Designing an antibody Fv against a 4-oxalocrotonate tautomerase-like protein

The target is a 4-oxalocrotonate tautomerase-like domain-containing protein from Pseudomonadota.

Target sequence: MPIINISVTGQPEPELSAKVAAKVSDLTQSHLRKDPSVTAVVVSYVDPRHWFAGGKSLASQQASSFWLDIKVVDGTNTKQELGAYIEAIFASFEDILGTVHPESYVLVHEVPAAAYGYGGKTQEFRYISGRLAVT

Starting Fv, numbered sequentially along each chain: VH: QITLKESGPTLVKPTQTLTLTCTFSGFSLSAGGKIVSWIRQPPGKALEWLALILHNDKKENNPSLKSRLTVTKDTSKNQVVLTMTNMDPVDTATYYCARSIFENISHYWGQGTLVTVSS VL: DIQMTQSPSSLSTSVGDRVTITCRASQGISKELAWYQQKPGKAPKLLIYEASFLRSGVASRFSGSGSGTDFTFTISSLQPEDVATYFCQQAKEIPPTFGQGTKLEIK

Predicted structure:
């Protein structure tokens, strides 16, 4: 189940965090087919004086940016799903934040099921347990 | 805590220029897609959006009024200034500044200042 | 500009009653609609955004629905403190435009 870390330029804004988390969870479900009820989202804020793109601070460029880092189990999504997700995330941040810096990144980490888990159990354990319950 | 407060004259004569200042705290226009808007409400009538300004000096004015409106900012003072030329009695309204966190909606409002235009 | 038309213009009802206010856009705005409450002598207060999402700290008796051009705002059980004027606002394009308002009173 996805772990999503989002960094956004600016000051902490709980209502913006809620909007971003809801939108990202929806897109993660619709494009990557991940269950929102077990999707974890963390939103962090970075002062634009400490965020650099192209060697210049975002403050000096008067620019907004985001960075989204998502972890999913390896082999559970196709290249087309990942590409559509990356595109939809970027467009959604442009809608929410207004114009964003082109060097706003979406990174999808595909991790082995044995090295990834929540609630004290690996994703590999959850997959095998689910197959055994069906059989 | 986010606050906004409008200041400026409460009485203006026809043809004069109105200058209103929005002073805010709890946020900055330095970056991050911050939007400050001006909105007015004539007594007993609907709200009318006037203008906005972003941290990067991007500005939008209501097309029906755009030749009369100027919006500027002073990021170091946490201020946004509205200038409206050629005031007329129909411009009598409560003027609000507001902050948008996302989209084109106003999450935080100043208390408003009533501006009366009369001889 | 997108014109927003509210109905009714005023409404008088009893505490505990269900209140329904409608808002119509002159063209499609998807779900990009907000609802505000304004009490006499006060600034508007944002209650609902994106047609149906309740703002944090807003009482659960308030709700919204709709998409496209037709939107509904509901108070499930009217309370004395809900006496106010209610406005819709489209958020799809600049300039954002507001409905003319619905004045809600207790009879």
């Amino acid at each position: 189940m996805p772990i999503i870390n989002i960094s956004v330029t600016g000051q902490p804004e709980p209502e913006l965090s809620a909007k971003v988390a809801a939108k990202v969870s929806d897109l993660t479900q619709s494009h990557l087919r991940k269950d929102p009820s077990v999707t974890a989202v963390v939103v962090s804020y970075v002062d634009p004086r400490h965020w650099f793109a192209g060697g210049k601070s975002l403050a000096s460029q008067q620019a907004s940016s985001f960075w989204l880092d998502i972890k999913v189990v390896d082999g559970t999504n196709t290249k087309q799903e990942l590409g559509a997700y990356i595109e939809a995330i970027f467009a959604s941040f442009e809608d929410i934040l207004g114009t964003v810096h082109p060097e706003s990144y979406v990174l999808v980490h595909e991790v082995p099921a044995a090295a990834y888990g929540y609630g004290g159990k690996t994703q590999e354990f959850r997959y095998i347990s689910g197959r055994l319950a069906v059989t | 805590q986010i606050t906004l407060k409008e200041s400026g004259p409460t009485l203006v004569k026809p043809t004069q220029t109105l200058t209103l200042t929005c002073t805010f705290s709890g946020f900055s226009l330095s970056a991050g897609g911050k939007i400050v808007s001006w909105i007015r409400q004539p007594p007993g009538k609907a709200l009318e959006w006037l203008a906005l300004i972003l941290h990067n000096d991007k500005k939008e004015n209501n097309p029906s009024l755009k030749s009369r409106l100027t919006v500027t900012k002073d990021t170091s003072k946490n201020q946004v200034v509205l200038t409206m030329t050629n005031m007329d009695p129909v411009d009598t309204a409560t003027y609000y500044c507001a902050r948008s966190i996302f989209e084109n909606i106003s999450h935080y409002w100043g208390q408003g200042t009533l501006v009366t235009v009369s001889s | 500009d997108i014109q927003m038309t509210q109905s009714p213009s005023s409404l008088s009802t009893s505490v505990g009653d269900r209140v329904t206010i409608t808002c119509r856009a002159s063209q499609g705005i998807s779900k990009e609609l907000a609802w505000y409450q304004q009490k006499p002598g006060k600034a508007p207060k944002l209650l609902i955004y994106e047609a149906s999402f309740l703002r944090s700290g807003v009482a659960s008796r308030f709700s919204g629905s709709g998409s496209g051009t037709d939107f509904t705002f509901t108070i499930s059980s009217l309370q004395p403190e809900d006496v106010a004027t209610y406005f819709c606002q489209q958020a799809k394009e600049i300039p954002p435009t507001f409905g003319q308002g619905t004045k809600l009173e207790i009879k």

Every structure and binding outcome here comes from prediction, and none has been measured.

With H: and L: marking the binder's heavy and light chains, and target residues unprefixed, is a mutant carrying H:H55N and H:S106L better than the start, worse, or tied? Better, by prediction, and it becomes the working design. In CDR-H2, H:H55 hydrogen-bonds to the backbone of Q62. The asparagine finds no steady partner, but its neighbor H:N56 gains a hydrogen bond to T99, and H:A31 settles against Q11. Position H:106 in CDR-H3 has no lasting contact before or after, and neither replacement can be credited alone.

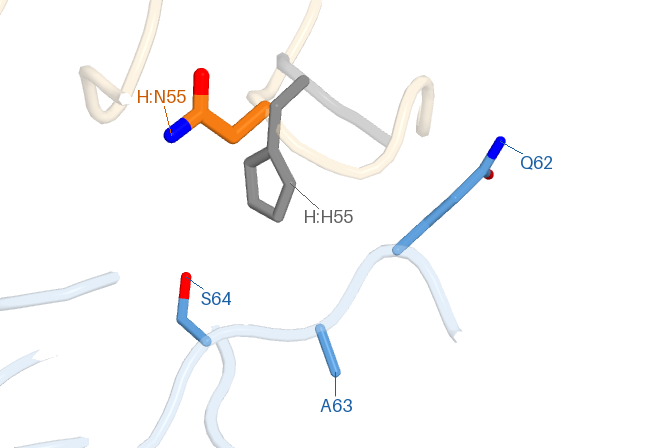
H:H55N near Q62, A63 and S64, with the old side chain gray, the new one orange and target residues blue. Here and below, any dashes link polar atoms that lie close in one sampled model; some don't hold up in repeat predictions, and the text doesn't count them.

What is the verdict on H:D57S with L:R55N? Strongly detrimental to predicted binding, so both are set aside. In CDR-L2, L:R55 lies against the helical residue E15 and forms a salt bridge with it, whereas the short, neutral asparagine hardly reaches it. The serine in CDR-H2 gains a hydrogen bond to Q62, and H:Y108 gains one to E15, but the lost charge pair probably outweighs them.

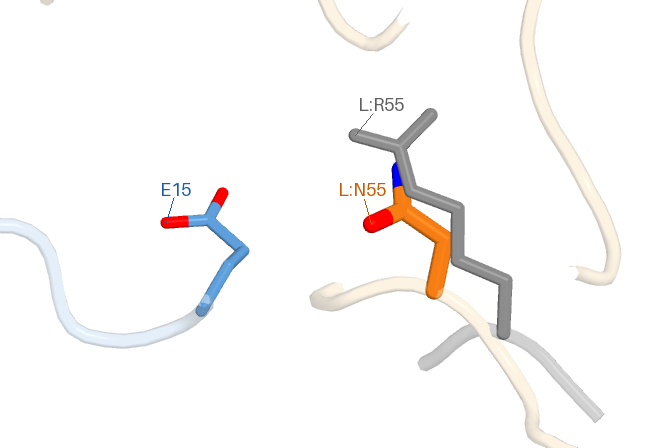
L:R55N beside target residue E15.

Is H:I101R worth making? Probably not; binding is predicted to fall steeply. This CDR-H3 isoleucine rests against E15 and L16, and with arginine the binder can no longer be placed reliably. A positive charge might look attractive near a glutamate, but the spot seems to need a compact, nonpolar side chain.

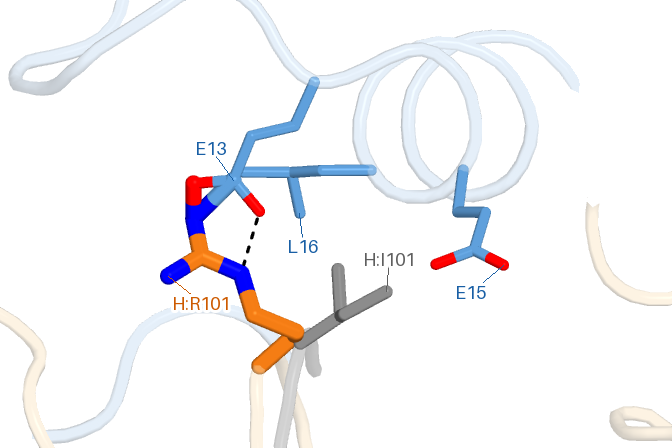
H:I101R with target residues E13, E15 and L16.

How does a mutant with H:G33A and L:F53T fare against the working design? It is predicted to fare better, and both replacements are carried forward. Neither position, in CDR-H1 and CDR-L2 respectively, holds a steady contact before or after. The only new encounter brings H:E103 close to the like-charged D95, which would not normally help, so the contacts leave this gain unexplained.

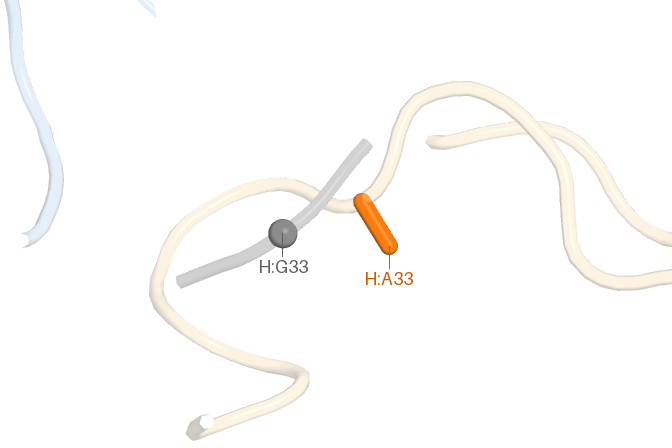
H:G33A, with no target residue close enough to draw.

Would you call H:F102I better, worse or a tie? Far worse, as computed. The phenylalanine in CDR-H3 lies across E15, L16, K19 and I96, spanning two helical stretches of the target. The isoleucine mutant yields no trustworthy arrangement of the complex. Both residues are hydrophobic, which suggests that the reach and flat face of the ring matter.

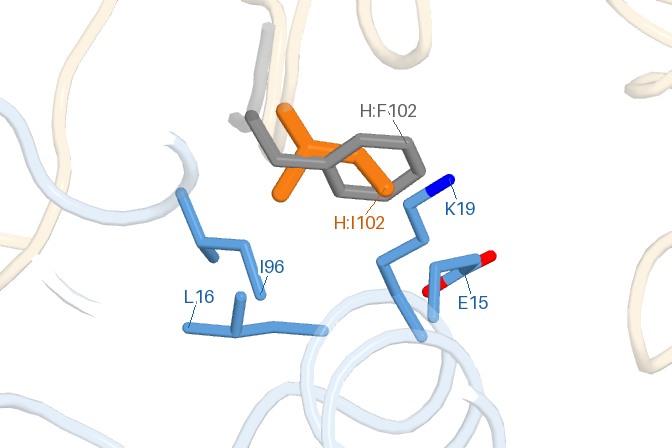
H:F102I among target residues E15, L16, K19 and I96.

How should we judge H:D57N together with H:F102T? As highly detrimental in the prediction. The asparagine turns a glancing contact with Q62 into a hydrogen bond, but the threonine only grazes L16, K19 and I96, and H:F27 loses its contact with Q11. A small polar residue probably cannot cover the surface that the ring occupies, although the two replacements are not separated here.

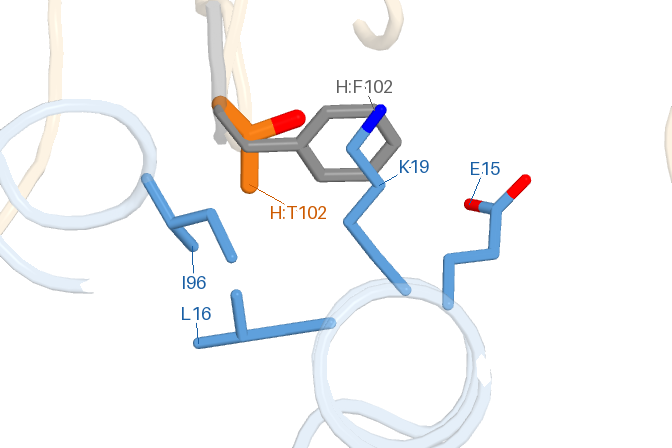
H:F102T with target residues E15, L16, K19 and I96.

Would H:K34H be worth it? Probably, yes. A gain in binding is predicted, and the histidine joins the working design. The CDR-H1 lysine hydrogen-bonds to the backbone of D95 and leans on L97 and G98, while the histidine keeps no regular contact. In exchange, H:L54 comes to rest on G98 and T99, and H:N56 makes a backbone-to-backbone hydrogen bond with Q62, though H:G26 and H:S28 lose their backbone bonds to Q11. Removing the long lysine may let CDR-H2 sit closer to these target loops.

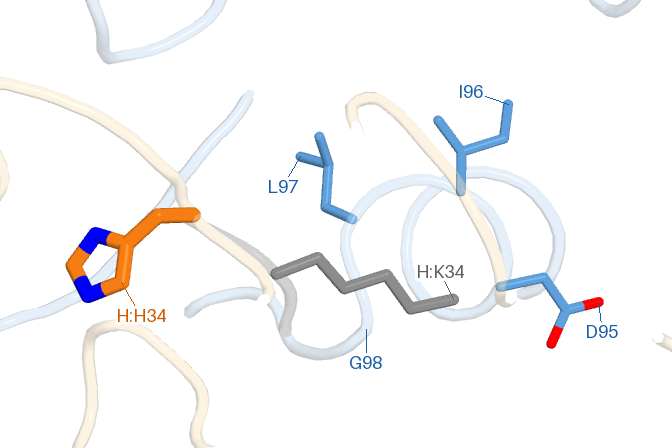
H:K34H near target residues D95, I96, L97 and G98.

How does H:I105Y compare with the working design? It fares better in the prediction and is kept. Neither isoleucine nor tyrosine at this CDR-H3 position engages the target consistently, and no contact changes elsewhere. The ring might support the loop's shape, but the contacts offer no explanation.

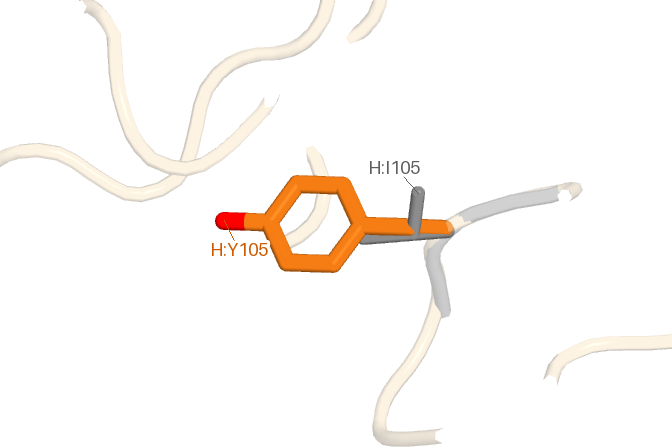
H:I105Y, with no target residue near enough to show.

Better, worse or tied: where does H:I35E with L:R55 left intact and H:L54F added belong? Worse, by prediction, so neither replacement stays. H:I35 skims I96, L97 and G98, and H:L54 sits against G98 and T99, but neither new side chain holds on to the target. Although H:H34 picks up L97, H:N55 loses a hydrogen bond it has by now formed with S64, and H:N56 lets go of T99. Either the bulkier ring or the new charge could be unsettling CDR-H2.

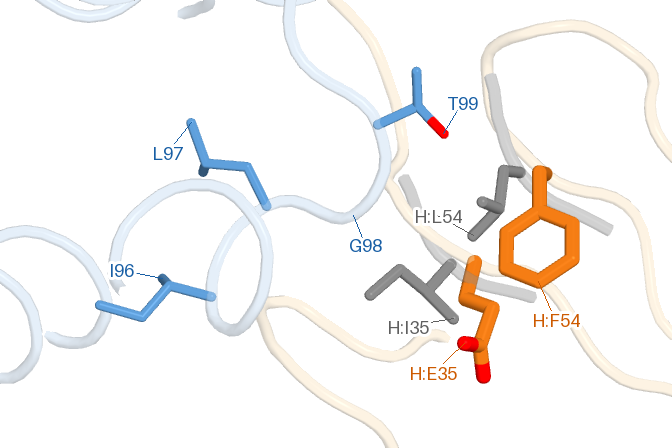
H:L54F and H:I35E near target residues I96, L97, G98 and T99.

And the verdict on H:Y108F? Neutral for predicted binding, so the tyrosine stays. At the end of CDR-H3, it only brushes E13 and E15. Phenylalanine, lacking the hydroxyl, makes no steady contact, while H:N55 gains a hydrogen bond to the backbone of Q62. The hydroxyl appears to contribute little in this design.

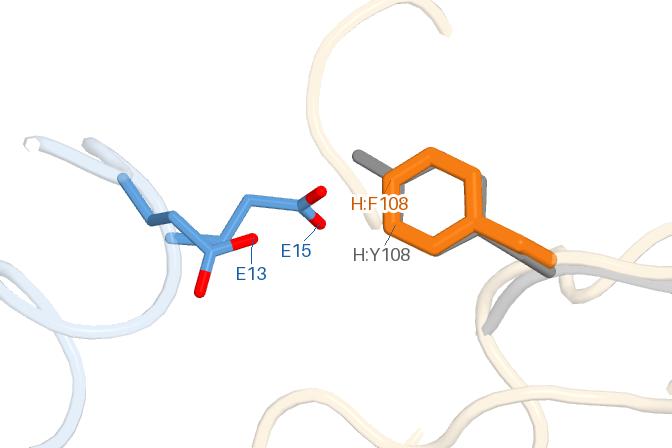
H:Y108F beside target residues E13 and E15.

Is it worth combining H:L54D and H:N55S? Probably not; binding is expected to fall. The serine preserves the hydrogen bond to S64. The aspartate trades leucine's packing against G98 and T99 for hydrogen bonds to the side chain and backbone of T99, and H:N56 loses its own bond to that threonine. New hydrogen bonds need not bring a net gain, perhaps because drawing a carboxylate out of water is costly.

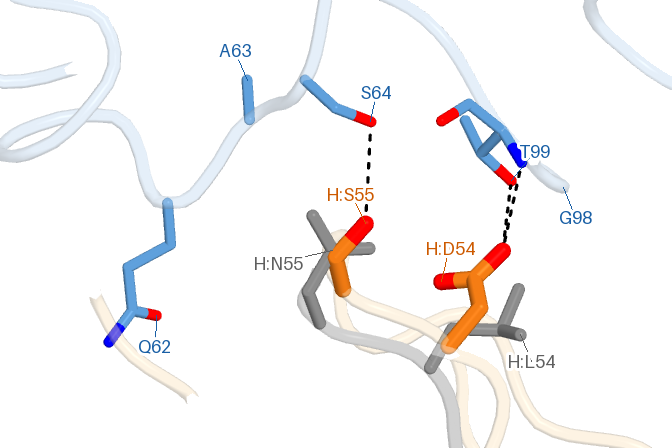
H:N55S and H:L54D with target residues Q62, A63, S64, G98 and T99.

How does the binder fare with H:G32P and H:Y108G? Much worse than the working design, the prediction says. H:G32 in CDR-H1 lightly touches G10 and P48, H:Y108 is similarly marginal, and the mutant has no dependable placement on the target. Proline restricts a backbone and glycine loosens one, so altered loop shape is a plausible cause at either site.

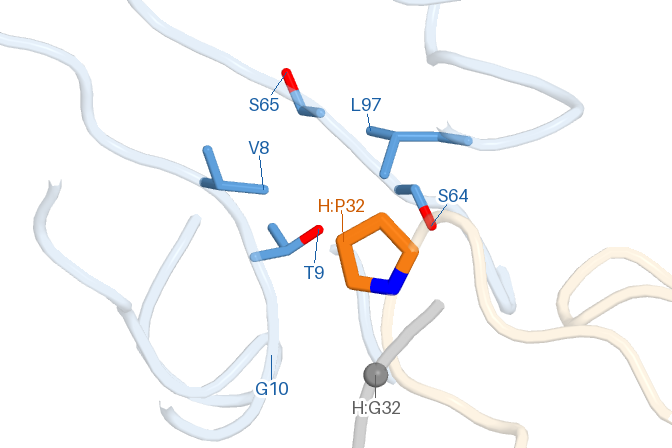
H:G32P laid onto the earlier design's pose, near target residues including T9, G10, S64 and L97.

Is H:F102I better, worse or tied now that the working design includes H:H34 and H:Y105? Far worse again, as modelled. The phenylalanine here presses against L16, K19 and I96, and isoleucine once more leaves the binder's position uncertain. The intervening replacements do not seem to ease the need for the ring.

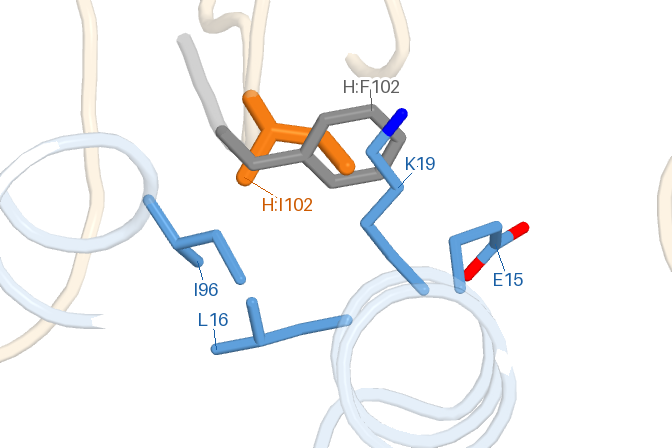
H:F102I beside target residues E15, L16, K19 and I96.

What verdict would you give H:Y108D? Neutral, with about the same binding expected, and the working design is unchanged. The tyrosine's faint contact with E13 and E15 gives way to no steady contact at all. Tolerance of an acid near two glutamates, as well as of phenylalanine, suggests that this side chain lies at the fringe of the interface.

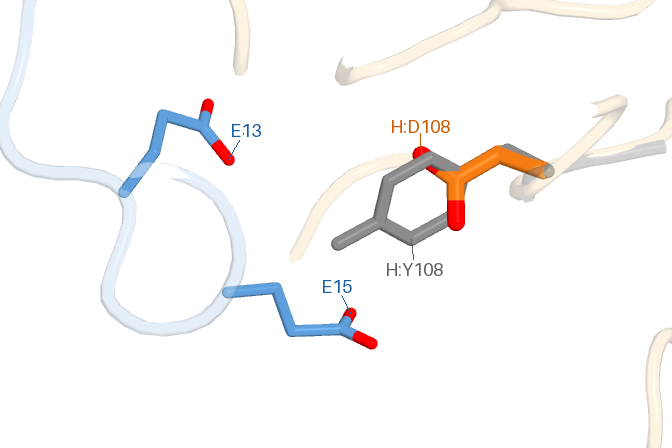
H:Y108D near target residues E13 and E15.

Are H:D57P and L:R55K worth making together? Probably not, since a large drop in binding is predicted. The proline just grazes Q62, as the aspartate does. The lysine keeps the positive charge, yet loses the salt bridge and scarcely meets E15. H:N56 also loses its hydrogen bond to T99, and new packing of H:I101 with E13 and H:F102 with E15 apparently fails to compensate. This pair alone cannot tell us which replacement is responsible.

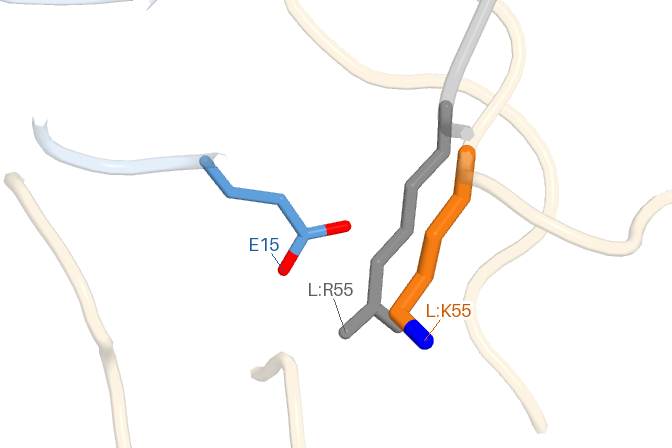
L:R55K next to target residue E15.

Can you say briefly how H:I101L with H:F102I fares? It is predicted to fare far worse. The original pair covers E15, L16, K19 and I96, whereas the mutant cannot be positioned with any certainty. Because H:F102I is already so damaging by itself, we learn little about whether leucine would be tolerated at H:101.

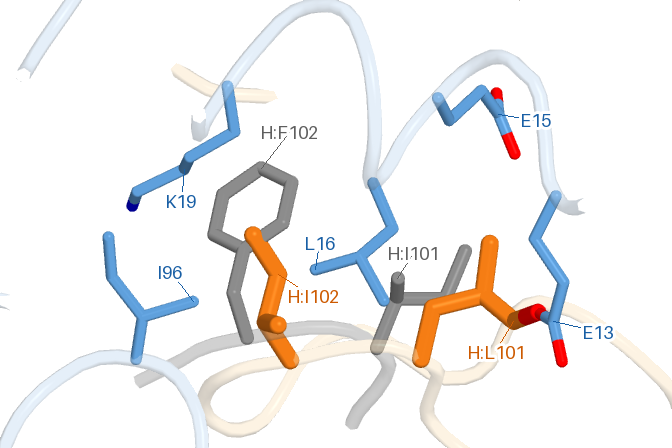
H:F102I and H:I101L among target residues E13, E15, L16, K19 and I96.

Which describes L:R55K on its own: better, worse or a tie? Worse, and by a wide predicted margin. The lysine still lies against E15, and the backbone of L:S56 gains a hydrogen bond to that glutamate, but the salt bridge is gone. Charge alone is apparently insufficient. Arginine's longer reach and broad guanidinium group probably meet the carboxylate in a way that lysine cannot.

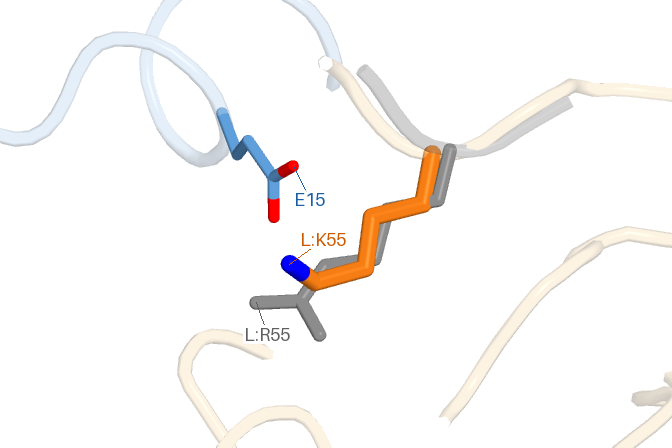
L:R55K with target residue E15.

The best design overall is the working design completed by H:I105Y, which also carries H:G33A, H:K34H, H:H55N, H:S106L and L:F53T. It is predicted to bind far better than the start, and its interface is modelled with confidence.

Final sequence: VH: QITLKESGPTLVKPTQTLTLTCTFSGFSLSAGAHIVSWIRQPPGKALEWLALILNNDKKENNPSLKSRLTVTKDTSKNQVVLTMTNMDPVDTATYYCARSIFENYLHYWGQGTLVTVSS VL: DIQMTQSPSSLSTSVGDRVTITCRASQGISKELAWYQQKPGKAPKLLIYEASTLRSGVASRFSGSGSGTDFTFTISSLQPEDVATYFCQQAKEIPPTFGQGTKLEIK

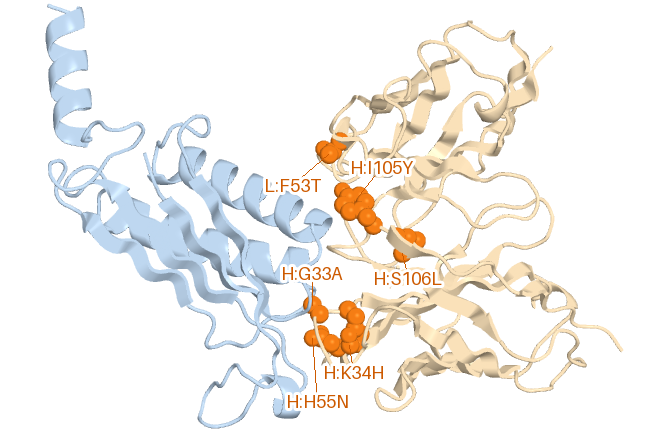
The whole final complex, with the target pale blue, the binder pale orange and side chains that differ from the start as orange spheres.

What, then, does this target want from a binder? The predictions favor a hydrophobic center in CDR-H3, with isoleucine at H:101 against E15 and L16, and an aromatic phenylalanine at H:102 against L16, K19 and I96. Around it they favor complementary charges, most clearly arginine at L:55 for E15. H:R99 pairs with E13, and H:E103 and L:E50 pair with K19, although these positions are never varied.

Along the target's loops, the favored design sets H:A31 against Q11, leucine at H:54 against G98 and T99, and asparagines at H:55 and H:56 within hydrogen-bonding reach of S64 and T99 respectively. Histidine at H:34 and tyrosine at H:105 each improve predicted binding without a steady contact of their own, while H:108 accepts phenylalanine or aspartate with little change.

The predictions argue against shrinking H:F102, putting arginine at H:101, or giving up L:R55, even for lysine. Less certainly, because these replacements come only in pairs, they also discourage a ring or an acid at H:54, an acid at H:35, and proline at H:32 combined with glycine at H:108.